Substitutions in a minibinder against a DUF1330 protein

The target is a DUF1330 domain-containing protein from Rhodobacterales.

Target sequence: MFCVLLTIGPPGEDFRPLEAYEATVLPLLADYGGERLVCLRHLDTGGETHLYAFPDEAAFERYMADPTRRRAAAPVDQAGITTGYQPVVML

Starting binder sequence: SAEEEFLRNKIRMLQLILAMLESDLRNYGDKLSEDDRAFLESEIANARAILRRTIAEYEAAVQ

Backbone model:
Amino acid sequence: MFCVLLTIGPPGEDFRPLEAYEATVLPLLADYGGERLVCLRHLDTGGETHLYAFPDEAAFERYMADPTRRRAAAPVDQAGITTGYQPVVML
Amino acid sequence: SAEEEFLRNKIRMLQLILAMLESDLRNYGDKLSEDDRAFLESEIANARAILRRTIAEYEAAVQ
Repeated sequence: MFCVLLTIGPPGEDFRPLEAYEATVLPLLADYGGERLVCLRHLDTGGETHLYAFPDEAAFERYMADPTRRRAAAPVDQAGITTGYQPVVML
Repeated sequence: SAEEEFLRNKIRMLQLILAMLESDLRNYGDKLSEDDRAFLESEIANARAILRRTIAEYEAAVQ
């Protein structure tokens, strides 16, 4: 199992790019054997942390390269919403 | 097997996630906005559904 944290910075006043991104990528995860195990909201900022599980790192890399995912991510970046991916293990 | 180990690790992670979310609802539920409480309750329901499915997959894999 390959686990990744996605950290999403605060969306500001316009949540629409983030909502559209999430609506697009949640069903897309399944095409790569991936799943979002949890979504955590940051109480102070309104940002989010997602925990994804994939069968392996190659599946995650194919998901990241997916053209539909990349098209959905572009408006999030254009809105100035920061995102970061961090591989993790549970100790 | 590798499949059994994968499913076992996924179950363990979901159990910890669910314990955390349920603790948050118990400790903060009445202090959250209506929208935030509904979001937390939906995440608990989602984690329970994933956990139930993953346990069934694990049980099928070990037979």

All structures and binding outcomes here are computed rather than measured.

1. Problem: Binder Lys10 touches target Met1 and forms a salt bridge with Glu35, Leu21 rests on target Val38, and Asp36 pairs with target Arg41. In what direction, if any, does K10R+L21H+D36G move predicted binding? Solution: Downward, so the starting design remains the baseline. The variant has no reliable pose. Losing an acid or putting polar histidine against valine could each contribute, but the effects cannot be separated.

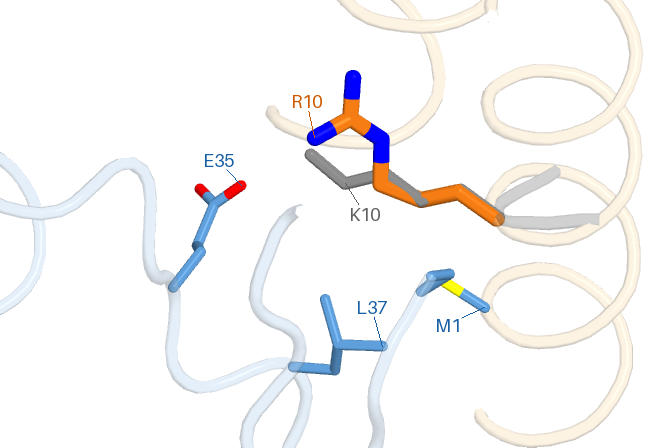
K10R laid onto the baseline pose, with the old side chain gray, the new one orange, and target Met1, Glu35 and Leu37 blue. Throughout, dashed lines are the polar contacts of just the one model drawn; only those that persist from model to model count as bonds in the text.

2. Problem: Binder Arg12, on the first helix, lies against target Met90. Is the R12Q version predicted to be a better binder than the baseline? Solution: Yes, and R12Q is carried forward. Gln12 makes no lasting target contact, while binder Phe6 gains one with target Phe54. Removing a long, positive side chain may let the helix settle more comfortably.

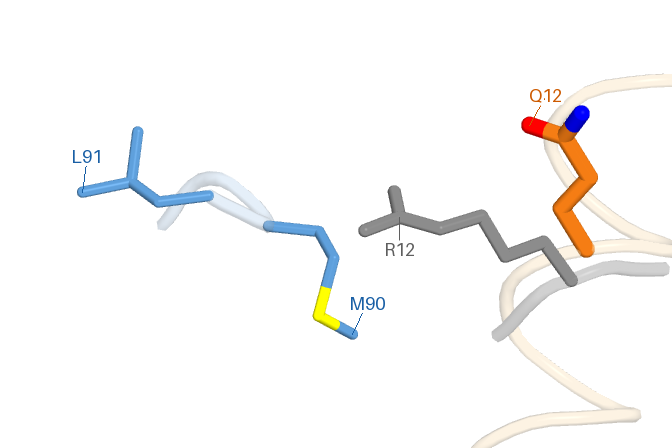
R12Q beside target Met90 and Leu91.

3. Problem: Binder Ala47, on the second helix, only grazes target Leu37. Does A47Y give better predicted affinity than the baseline has? Solution: No, far poorer. The binder cannot be placed with confidence, which suggests there is too little room here for an aromatic ring.

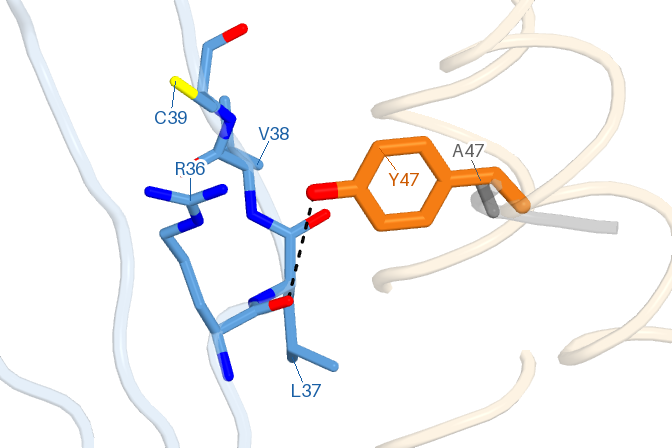
A47Y with target Arg36, Leu37, Val38 and Cys39.

4. Problem: Binder Phe39 covers target Cys39, Leu40 and Arg41. Binder Glu43 touches that cysteine and hydrogen-bonds to its backbone, while Arg53 forms a salt bridge with target Glu35. Does F39E+E43T+R53Y improve binding? Solution: No, predicted binding is much worse, and no dependable pose emerges. The substitutions probably disrupt packing and polar contacts along the second helix, though their individual costs are unknown.

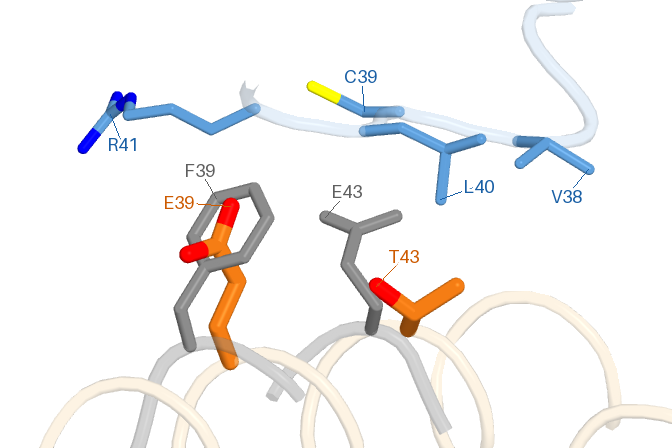
F39E and E43T with target Val38, Cys39, Leu40 and Arg41.

5. Problem: Binder Phe6 sits against target Met1, Phe54 and Pro55. Binder Asp35 brushes target Arg41, and Phe39 covers target Cys39, Leu40 and Arg41. Does F6Y+D35E+F39H weaken or strengthen the grip? Solution: It greatly weakens the modelled grip, leaving the new contacts uncertain. Each substitution looks conservative, but both rings become more polar, which may make them costlier to bury.

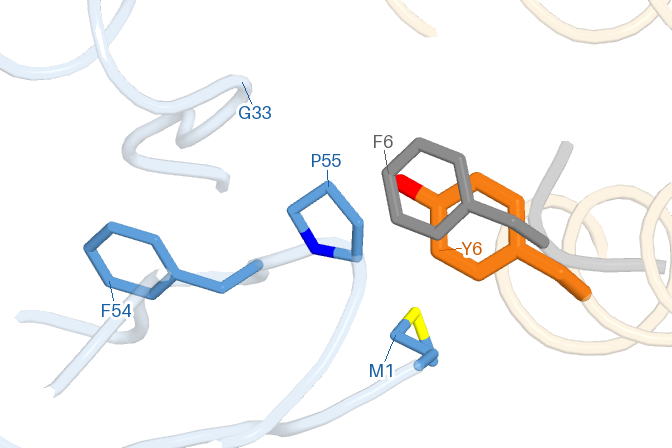
F6Y with target Met1, Gly33, Phe54 and Pro55.

6. Problem: F6V alone replaces the binder ring that meets target Met1, Phe54 and Pro55. Which way, if any, does predicted binding move? Solution: Sharply downward, with no trustworthy pose. Valine is hydrophobic, but it is probably too short to span this patch, and its branching near the backbone suits a helix less well.

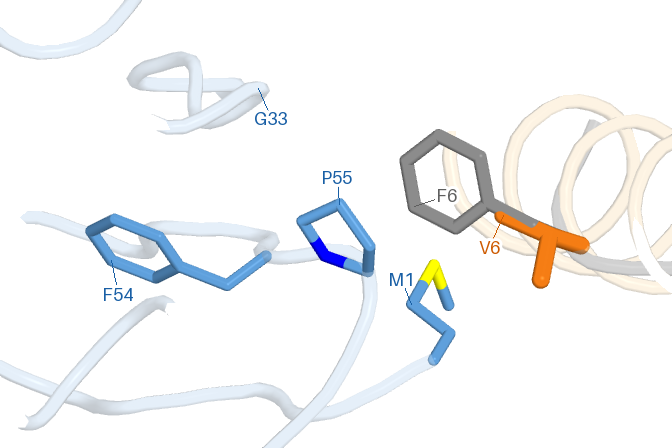
F6V laid onto the baseline pose, near target Met1, Phe54 and Pro55.

7. Problem: Binder Phe6 contacts target Met1, Phe54 and Pro55, Glu43 bonds to the backbone of target Cys39, and Ala47 skims target Leu37. Is F6W+E43F+A47L a better binder than the baseline? Solution: No, it is predicted to be far poorer, and its placement is unresolved. All three side chains grow, and phenylalanine cannot supply the hydrogen bond, so crowding and a lost polar anchor are both plausible.

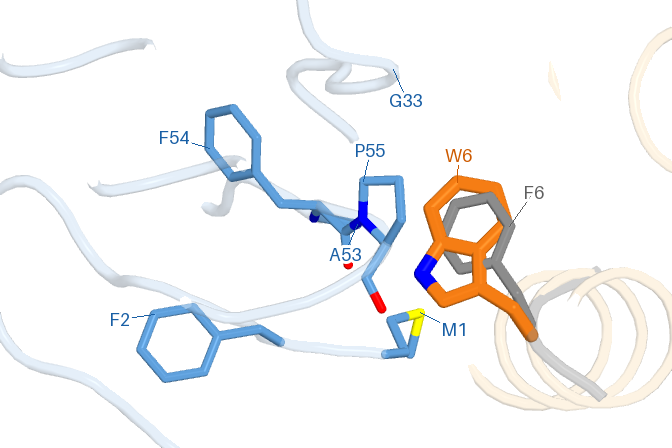
F6W superimposed on the baseline pose, near target Met1, Phe2, Phe54 and Pro55.

8. Problem: Binder Met13 nestles among target Met1, Leu37, Leu51 and Met90. Binder Leu21 lightly touches target Val38 and Leu40, and Phe39 covers target Cys39 through Arg41. Does M13I+L21D+F39A give better affinity? Solution: No, computed affinity is far poorer, with no convincing pose. A branched side chain, a charge beside nonpolar residues and a missing ring could all damage hydrophobic packing.

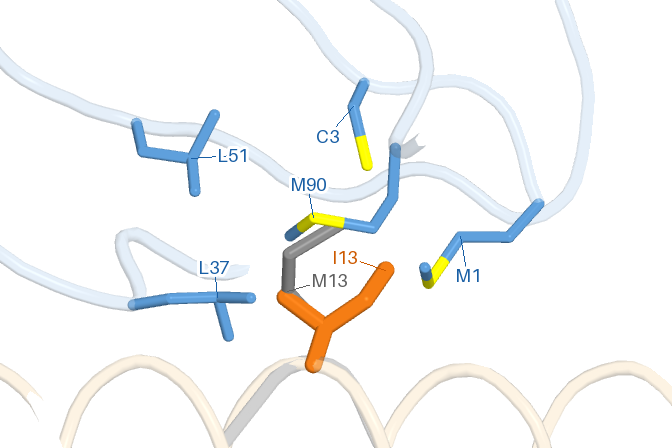
M13I laid onto the baseline pose, among target Met1, Cys3, Leu37, Leu51 and Met90.

9. Problem: F6H changes the binder ring resting on target Met1, Phe54 and Pro55. Does it improve binding? Solution: No, it makes predicted binding much worse. No contacts can be assigned reliably. Histidine is smaller and more polar than phenylalanine, so aromatic character alone seems insufficient for this nonpolar patch.

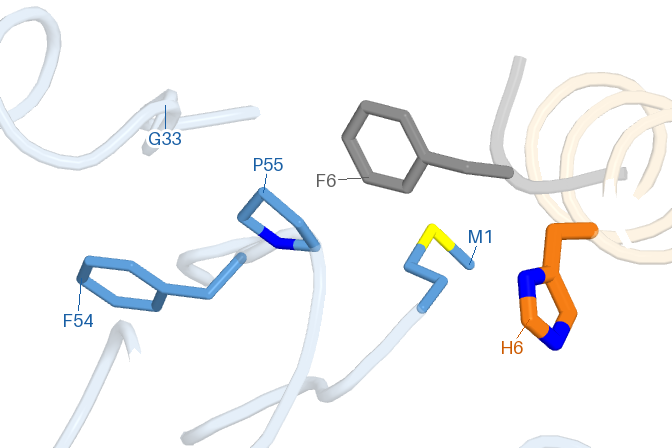
F6H with target Met1, Gly33, Phe54 and Pro55.

10. Problem: Binder Arg53 forms a salt bridge with target Glu35. Does R53K weaken or strengthen the grip? Solution: It weakens the predicted grip severely, and the pose becomes uncertain. Lysine keeps the charge, so the reach and hydrogen-bonding geometry of arginine's flat guanidinium group may be what matters.

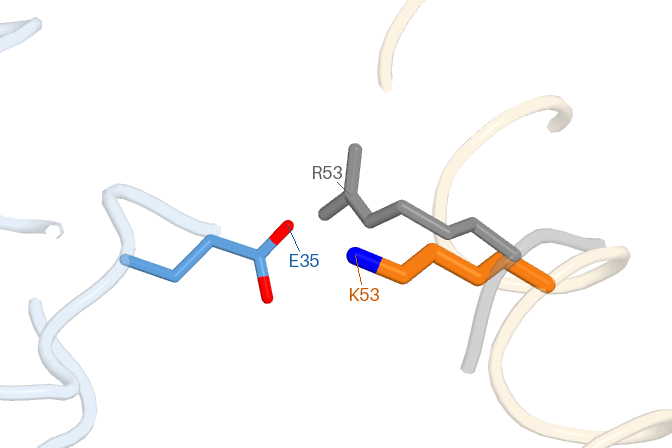
R53K beside target Glu35.

11. Problem: F6M puts methionine where the binder meets target Met1, Phe54 and Pro55. In what direction, if any, does modelled binding move? Solution: Steeply downward, again without a reliable pose. A flexible nonpolar chain apparently cannot replace the flat ring. Together with valine and histidine, this suggests that both shape and hydrophobicity count.

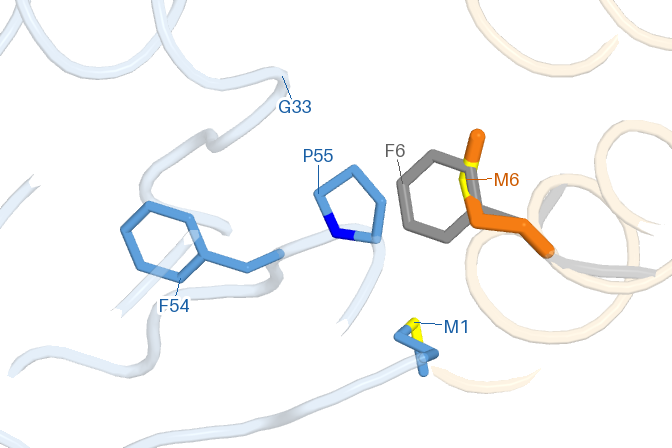
F6M superimposed on the baseline pose, near target Met1, Phe54 and Pro55.

12. Problem: Binder Asn9, on the first helix, touches target Met1. Is the N9D version a better binder than the baseline? Solution: Yes, it is predicted to be far better, and N9D joins R12Q in the baseline. Asp9 still touches Met1, while binder Phe39 loses its contact with target Leu40. These contacts do not explain the gain. The acid might be attracted to the amino terminus of the modelled target chain, although no salt bridge is seen.

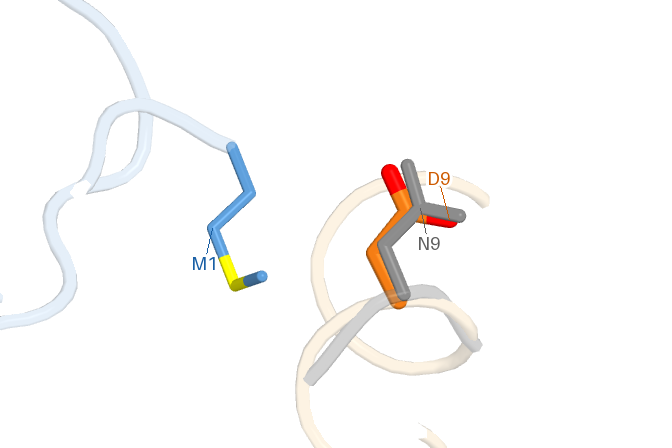
N9D beside target Met1.

13. Problem: In the new baseline, binder Arg53 still pairs with target Glu35. Does R53N give better affinity? Solution: No, expected affinity is far poorer. Asn53 keeps no consistent contact with the target. Short and neutral, it probably lacks both the reach and the charge for this pairing, and the lysine variant suggests that charge alone would not suffice.

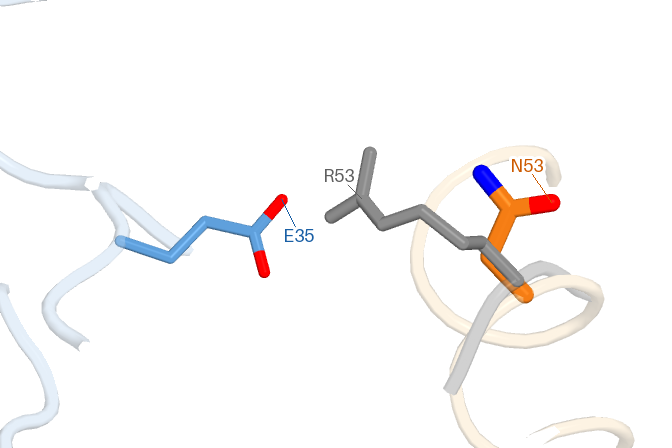
R53N beside target Glu35.

14. Problem: Binder Met13 fits among target Met1, Leu37, Leu51 and Met90. Does M13F improve binding? Solution: No, computed binding is much worse. Phe13 retains target Met1, Leu51 and Met90 and reaches Cys3, but loses Leu37. A rigid ring probably follows the contours of this site less well than flexible methionine.

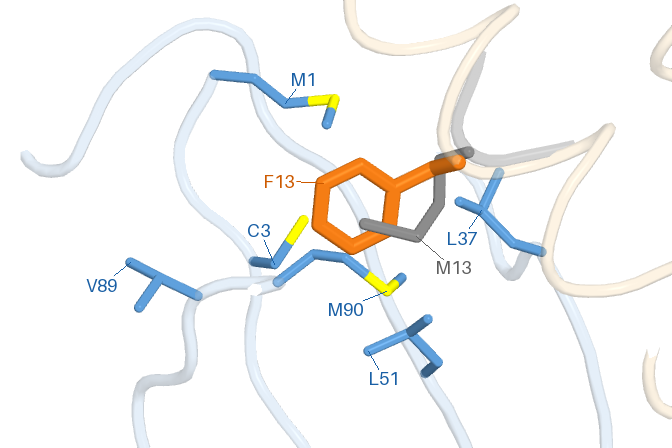
M13F among target Met1, Cys3, Leu37, Leu51 and Met90.

15. Problem: Binder Lys10 and Ile50 both lie against target Glu35 and Leu37, with the lysine forming a salt bridge to Glu35. Binder Met13 contacts target Met1, Leu37, Leu51 and Met90. Does K10L+M13W+I50K weaken or strengthen the grip? Solution: It greatly weakens the predicted grip, and no clear pose remains. The lost salt bridge, the bulky tryptophan and a new charge beside target Leu37 are all possible causes.

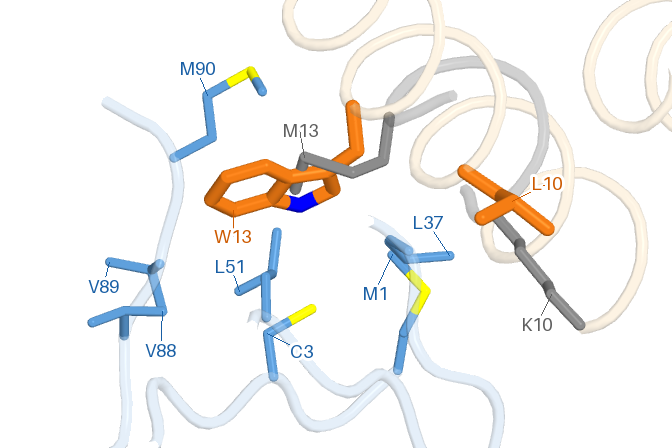
M13W and K10L with target Met1, Cys3, Leu37, Leu51 and Met90.

16. Problem: Binder Glu3, Gln12 and Glu34 make no persistent contact with the target. Which way, if any, does E3R+Q12E+E34D move predicted binding? Solution: Upward, and all three substitutions are kept. The new residues make no persistent contact either, so direct contacts do not explain the result. Longer-range electrostatics or helix stability may contribute, but no single substitution can be credited.

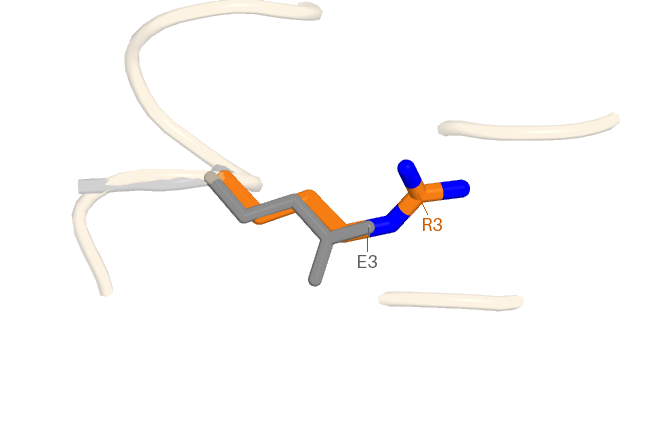
E3R, with no target residue close enough to be drawn.

The best design carries E3R+N9D+R12E+E34D relative to the start. It is predicted to bind far better than the starting design, with a confidently modelled interface.

Final sequence: SAREEFLRDKIEMLQLILAMLESDLRNYGDKLSDDDRAFLESEIANARAILRRTIAEYEAAVQ

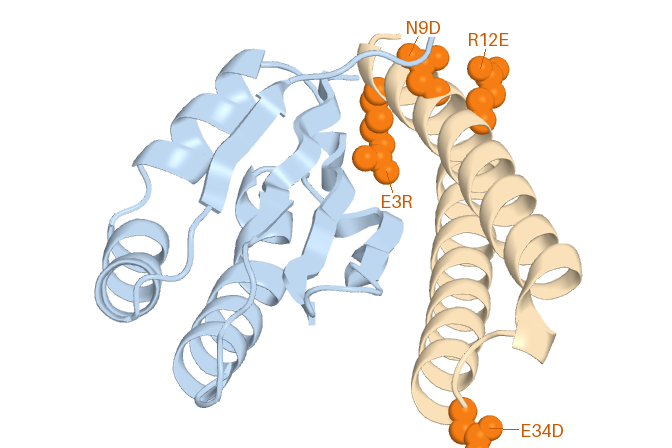
The whole final complex, with the target pale blue, the binder pale orange and the side chains that differ from the start as orange spheres.

What, then, does this target want? On the binder's first helix, the predictions favor phenylalanine at position 6 against target Met1, Phe54 and Pro55, and flexible methionine at 13 among target Met1, Leu37, Leu51 and Met90. They prefer aspartate to asparagine at 9, and the improved designs carry glutamine or glutamate in place of arginine at 12. On the second helix, they strongly favor arginine at 53, paired with target Glu35.

Other contacts belong to the best model but are not tested singly. Nonpolar binder residues Leu14, Ile17, Leu21 and Ile50 cover the target strand at Leu37 and Val38, and binder Phe39 rests on target Cys39 and Arg41. Around them, binder Lys10 pairs with target Glu35, Asp35 and Asp36 pair with target Arg41, and Glu43 hydrogen-bonds to the backbone of target Cys39.

The predictions argue against a smaller, more polar or more flexible side chain at binder position 6, an aromatic ring at 13 or 47, and lysine or asparagine at 53. At these positions, fit appears to matter as much as general chemical character.